# Interface edits in a minibinder against a Hydrogenophaga ferredoxin

The target is the ferredoxin subunit of a non-heme iron oxygenase from Hydrogenophaga.

Target sequence: MVMKQLGPVGGFAPGTVTQVWVDDEPVAVFHLDDGRLCATSDQCTHGNGLLSDGFLCGSEIECPLHQGRFDVVTGRAVGVPCTQDVRTFALSVDDGVLWLHTQEATP

Starting binder sequence: QPSSYGVYSITLDADNVVTIRALGEDYRFRIRPAFRARFQRALEFMGDSREDVKRALRKAKNMGLTPEERKEARDLHRLLQ

Predicted structure:
Amino acid sequence: MVMKQLGPVGGFAPGTVTQVWVDDEPVAVFHLDDGRLCATSDQCTHGNGLLSDGFLCGSEIECPLHQGRFDVVTGRAVGVPCTQDVRTFALSVDDGVLWLHTQEATP
Amino acid sequence: QPSSYGVYSITLDADNVVTIRALGEDYRFRIRPAFRARFQRALEFMGDSREDVKRALRKAKNMGLTPEERKEARDLHRLLQ
Repeated sequence: MVMKQLGPVGGFAPGTVTQVWVDDEPVAVFHLDDGRLCATSDQCTHGNGLLSDGFLCGSEIECPLHQGRFDVVTGRAVGVPCTQDVRTFALSVDDGVLWLHTQEATP
Repeated sequence: QPSSYGVYSITLDADNVVTIRALGEDYRFRIRPAFRARFQRALEFMGDSREDVKRALRKAKNMGLTPEERKEARDLHRLLQ
């Protein structure tokens, strides 16, 4: 099984971005004002900034270091200086508990 | 005497309104009552620097701000870079 329990969905309030650790990698969990839950790598692709330290507006997160912006649903870089997309992670909710699907290369 | 430009302060009032003075203006952010104690504790480790204001903005963003307030916090943080 390649899923990690993140805890009750209520711990991820709308309009917030929350850092969680998956093994040795920081992951940003976004709860959009429209109800969608999304996750990306927390590491900004332009520099050493952490997206969870940034500001979530609409479906975009702005990295606090160099104001690069990403669409959190798709991971796409949408604002300079960021040109390289961030990795996304699938989420699921089961009985009010949020799960993050870890990637793995298994057949 | 000294210009007020660049003068920074961070306060939390009895109504849970965080007031940040920066760039010659006051910016107000209402945090939910549940976060008051957490923000007060963070304030005890903050001074009156530009970096302290940026840190206060990053703390407040997850404390029940409206979408409009979050956008204002982002815009102010951007201007203080």

Every structure and binding outcome described here is a computational prediction, not a measurement.

## Variant 1: K61L

K61L ranks far lower than the parent, the best design so far. Lys61, on binder helix 2, hydrogen bonds to the backbone of the target's Ser52 and Gly54 and lies against Asp53, Gly54 and Phe55. With leucine, no reliable binding mode emerges. A branched, nonpolar side chain may fit poorly against this stretch of polar backbone.

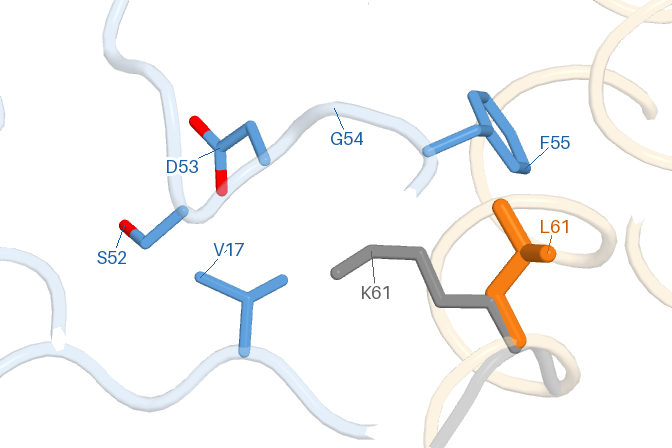
K61L overlaid on the parent's pose near target Val17 and Ser52 through Phe55, with the old side chain gray, the new one orange and the target's residues blue. Dashes in these pictures mark polar contacts in a single prediction; the text goes by what most predictions agree on, which may be fewer bonds.

## Variant 2: N62T

With N62T, predicted affinity is much lower. Asn62, also on binder helix 2, rests on the target's Thr16 and hydrogen bonds to the backbone of Val17, in a strand. The threonine variant cannot be placed with confidence. Threonine is polar too, but its hydroxyl may not reach as far as the amide, and its β-branching is less suited to a helix.

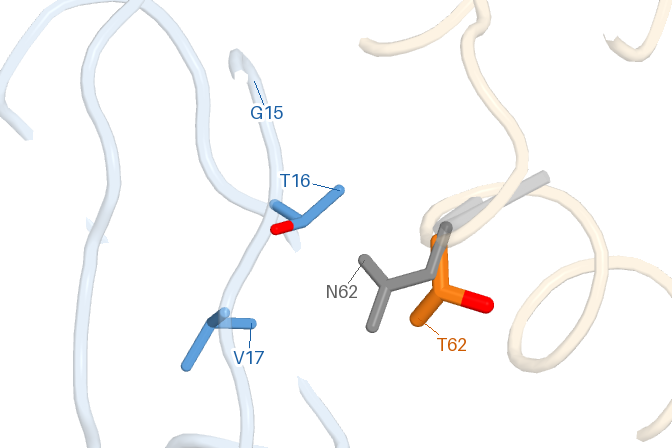
N62T beside target Gly15, Thr16 and Val17.

## Variant 3: R74V

R74V sends computed binding sharply down. From binder helix 3, Arg74 stretches across the target's Phe55, Cys57 and Glu62. Valine leaves the complex without a dependable pose, plausibly because it is too short to span these residues and brings no positive charge to the glutamate's neighborhood.

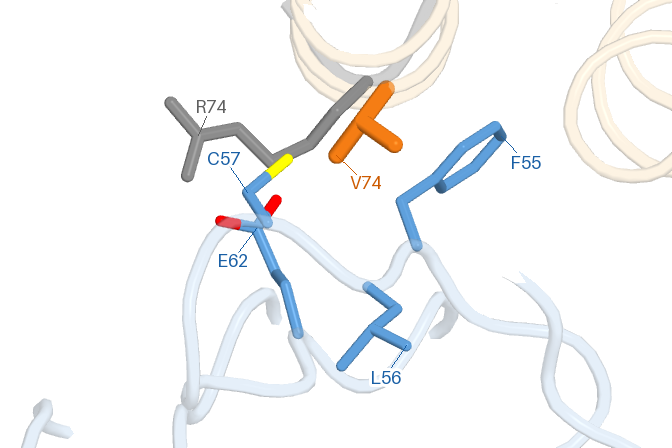
R74V overlaid on the parent's pose, with target Phe55, Leu56, Cys57 and Glu62.

## Variant 4: H77L

The modelled interface deteriorates severely with H77L. His77, on binder helix 3, sits against the target's Phe55 and Pro64, whereas the leucine variant has no convincing placement. Phenylalanine and proline both pair well with aromatic rings, so a flat ring may matter more here than hydrophobicity alone.

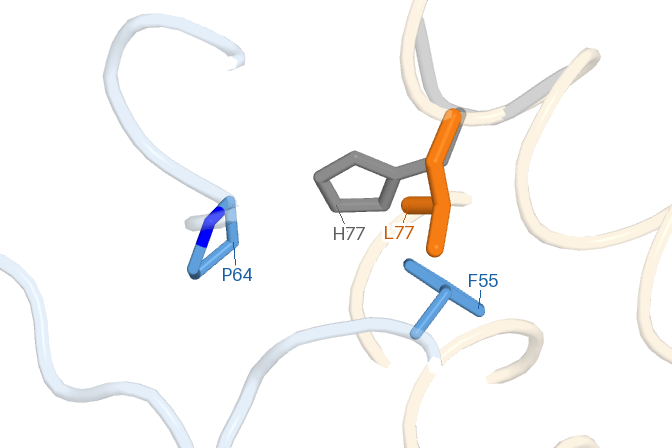
H77L overlaid on the parent's pose, next to target Phe55 and Pro64.

## Variant 5: R58Y + R74V

R58Y + R74V ranks well below the parent. Arg58, on binder helix 2, leans on the target's Phe55, so the pair replaces two arginines that touch the same ring. The resulting pose is uncertain. R74V already has this effect alone, so little can be learned about tyrosine at 58 except that it does not rescue the design.

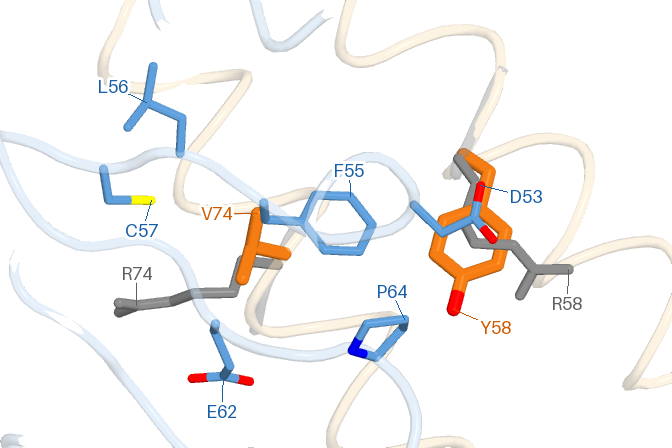
R58Y + R74V overlaid on the parent's pose, with target Asp53, Phe55, Leu56, Cys57, Glu62 and Pro64.

## Variant 6: H77Y

H77Y raises predicted affinity and becomes the parent. Like histidine, Tyr77 packs against the target's Phe55 and Pro64, and the binder's terminal Gln81 gains a hydrogen bond to the backbone of target Leu65. The larger ring probably covers this patch more fully, which agrees with the preference for an aromatic residue suggested by H77L.

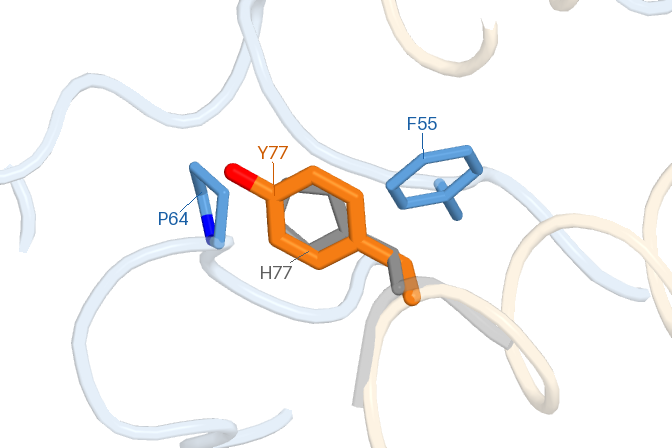
H77Y with target Phe55 and Pro64.

## Variant 7: A60V + K71I

Computed binding goes up with A60V + K71I, and both edits are carried forward. Position 60, on binder helix 2, makes no persistent target contact as either alanine or valine. On helix 3, Lys71 only grazes the target's Cys57, while Ile71 packs against it. A nonpolar side chain suits cysteine and offers a likely explanation, but neither edit is tested alone, so the gain belongs to the pair.

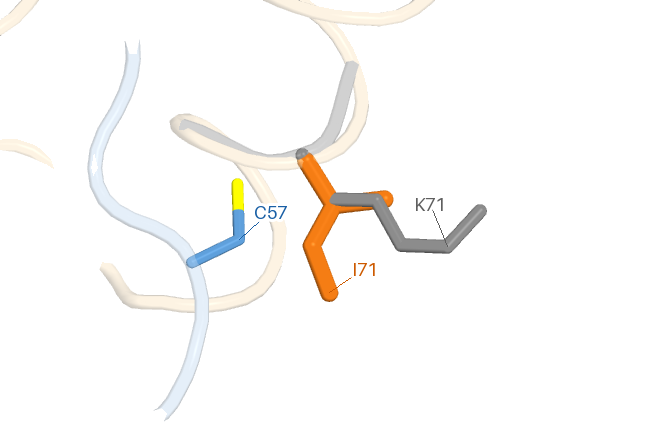
K71I next to target Cys57.

## Variant 8: K61Y

Predicted affinity is far lower for K61Y. The edit removes the binder lysine's hydrogen bonds to the backbone of target Ser52 and Gly54, and no trustworthy pose takes shape. Tyrosine can hydrogen bond, but its ring is broad and rigid. Taken with K61L, this suggests little room for a wide side chain beside the target's Gly54 and Phe55.

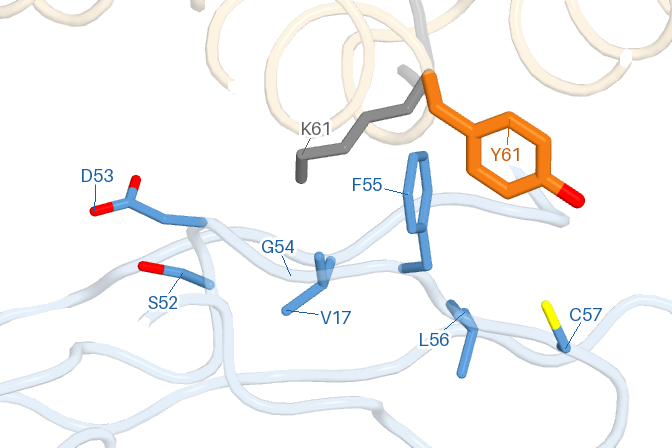
K61Y with target Val17 and Ser52 through Cys57.

## Variant 9: R58N

R58N ranks much lower. In the current parent, binder Arg58 only brushes the target's Asp53 and Phe55. Asn58 forms a hydrogen bond to the Asp53 backbone, and binder Lys61 trades its packing on Asp53 for a backbone hydrogen bond as well. These contacts do not explain the drop, though losing a positive charge near the aspartate may contribute.

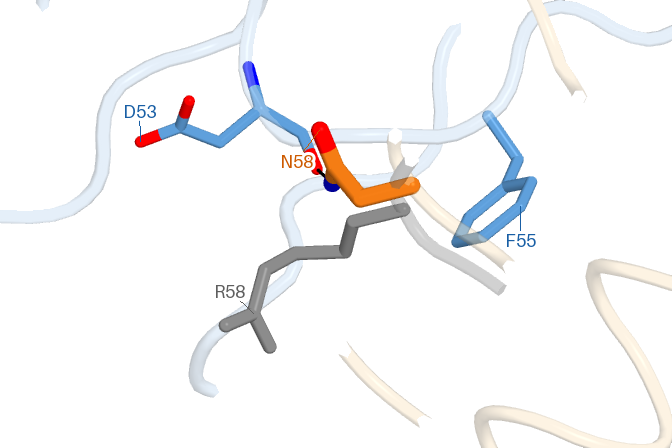
R58N beside target Asp53 and Phe55.

## Variant 10: R74H

Under R74H, the modelled interface deteriorates greatly. The binder arginine's contacts with target Phe55, Cys57 and Glu62 give way to an ill-defined complex. Histidine is polar and aromatic, but it is shorter and mostly uncharged at neutral pH, so it probably replaces neither the reach nor the charge.

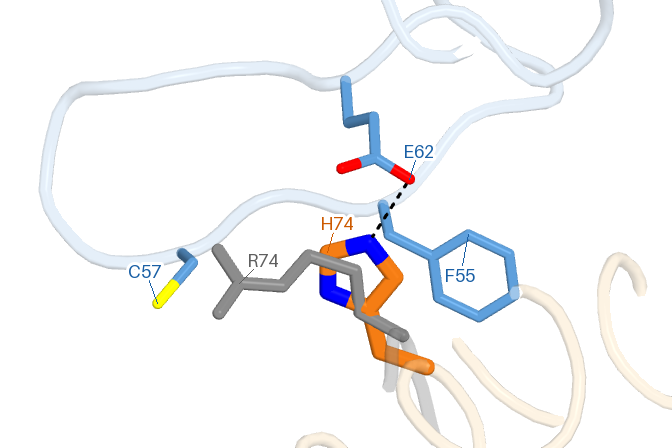
R74H with target Phe55, Cys57 and Glu62.

## Variant 11: R70E

Computed binding falls steeply with R70E. Arg70, on binder helix 3, forms a salt bridge with the target's Asp33, hydrogen bonds to the Leu56 backbone and rests on Gly15. No credible pose is found with glutamate. Reversing the charge would be expected to repel Asp33, and a carboxylate cannot donate a hydrogen bond as arginine does.

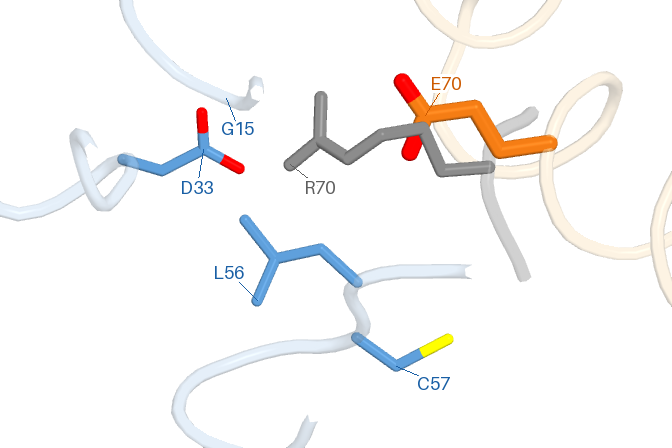
R70E among target Gly15, Asp33, Leu56 and Cys57.

## Variant 12: R74I

R74I also ranks far below the parent. Isoleucine offers more nonpolar surface than valine in place of binder Arg74, yet the binding mode is again unresolved. All the replacements tried here are shorter and lack a full positive charge. Spanning the target's Phe55, Cys57 and Glu62 seems to need length, charge or both.

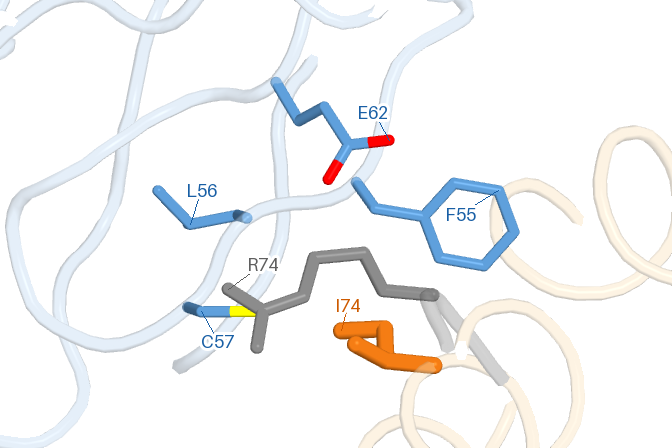
R74I with target Phe55, Leu56, Cys57 and Glu62.

## Variant 13: K61S

The modelled interface improves with K61S, which becomes the parent. Binder Ser61 gives up lysine's hydrogen bonds to target Ser52 and Gly54 and keeps only the contact with Phe55. Meanwhile, binder Arg58 now packs against the target's Asp53, Phe55 and Pro64.

The lysine's hydrogen bonds are therefore dispensable in the models, and their loss alone cannot account for K61L and K61Y. A better reading is that the site is tight: slender, flexible lysine is tolerated, wider side chains are not, and small serine lets helix 2 and Arg58 settle onto the target.

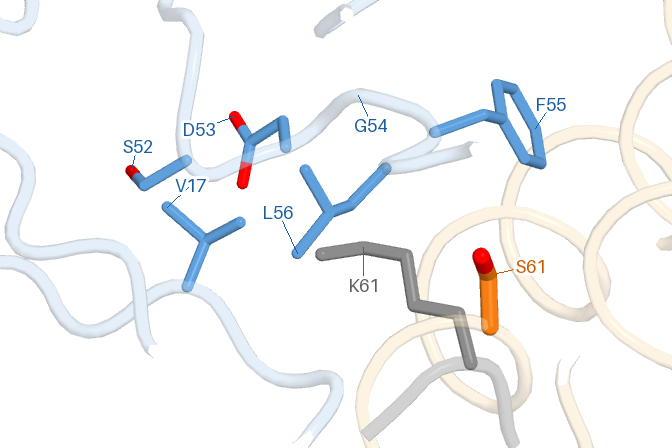
K61S near target Val17 and Ser52 through Leu56.

## Variant 14: A73K

A73K lowers predicted affinity by a wide margin. Ala73, on binder helix 3, sits against the target's Phe55. Lys73 still touches that ring, but the pose shifts: binder Leu57 and Ser61 lose Phe55, and binder Asn62 loses its packing on target Thr16. The long side chain appears to act as a wedge, keeping its own contact at the expense of those from helix 2.

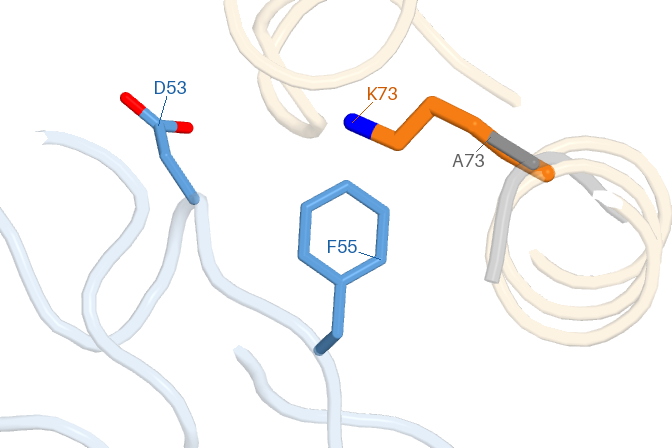
A73K with target Asp53 and Phe55, the parent binder overlaid on the new pose.

## Variant 15: S61V + R70E

For S61V + R70E, computed binding goes down heavily. The pair replaces the small binder serine on target Phe55 and removes the arginine that engages target Asp33 and Leu56, leaving no well-supported pose. R70E causes a similar drop alone in an earlier parent, so this result cannot show whether valine is tolerated at 61.

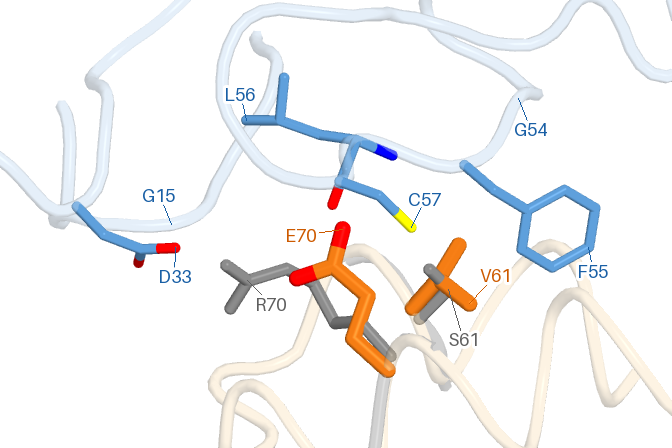
S61V + R70E overlaid on the parent's pose, with target Gly15, Asp33 and Gly54 through Cys57.

## Variant 16: Y77M

Y77M ranks much lower than the parent. By this stage, binder Tyr77 both packs on the target's Phe55 and Pro64 and hydrogen bonds to the Pro64 backbone. With methionine, the binder's placement becomes unreliable. Like leucine, methionine lacks both a ring and a side-chain hydrogen bond donor, features that histidine and tyrosine share, and either could be what this site needs.

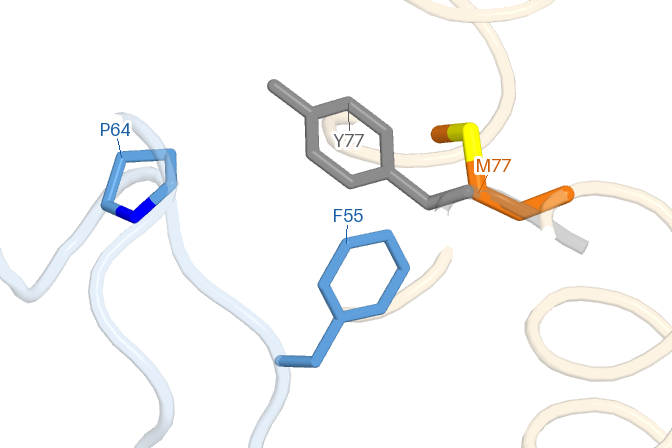
Y77M next to target Phe55 and Pro64.

## The resulting design

The best design is variant 13, which carries A60V + K61S + K71I + H77Y. It ranks far higher than the starting binder, and its interface is predicted with confidence.

Final binder sequence: QPSSYGVYSITLDADNVVTIRALGEDYRFRIRPAFRARFQRALEFMGDSREDVKRALRKVSNMGLTPEERIEARDLYRLLQ

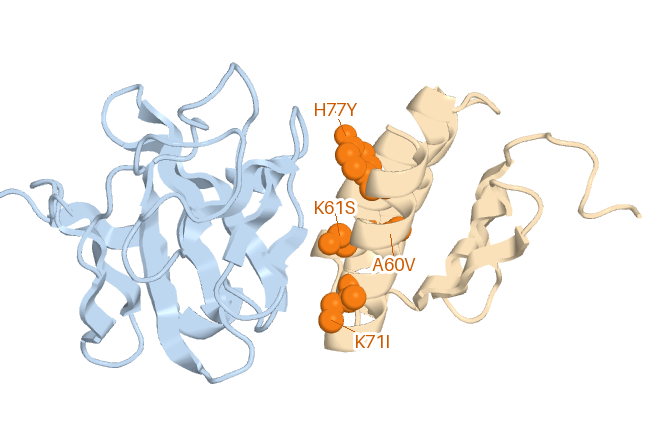
The whole final complex, with the target pale blue, the binder pale orange and the side chains that differ from the start as orange spheres.

## What the predictions favor against this target

The modelled interface centers on the target's Phe55, surrounded by binder Leu57, Arg58 and Ser61 from helix 2 and Ala73, Arg74 and Tyr77 from helix 3. The predictions favor small side chains at binder positions 61 and 73, and an aromatic ring with a hydrogen bond donor at 77, where tyrosine also engages target Pro64.

Around this core, they favor keeping the binder's arginines: Arg58 against target Asp53, Arg70 paired with Asp33 and the Leu56 backbone, and Arg74 reaching across to Glu62. Binder Asn62 supplies an amide for the backbone of target Val17. Isoleucine at 71 gives target Cys57 a nonpolar partner, though its predicted benefit is known only alongside A60V. Binder Pro67, Arg78 and Gln81 contact target Asp33, Glu62 and Pro64, respectively, but are untested.

The predictions disfavor leucine or tyrosine at binder position 61, lysine at 73, an acid at 70, shorter uncharged residues at 58 or 74, threonine at 62 and nonaromatic replacements at 77. Close fit around the target's Phe55 appears to count for more than simply adding hydrophobic surface or hydrogen bonds.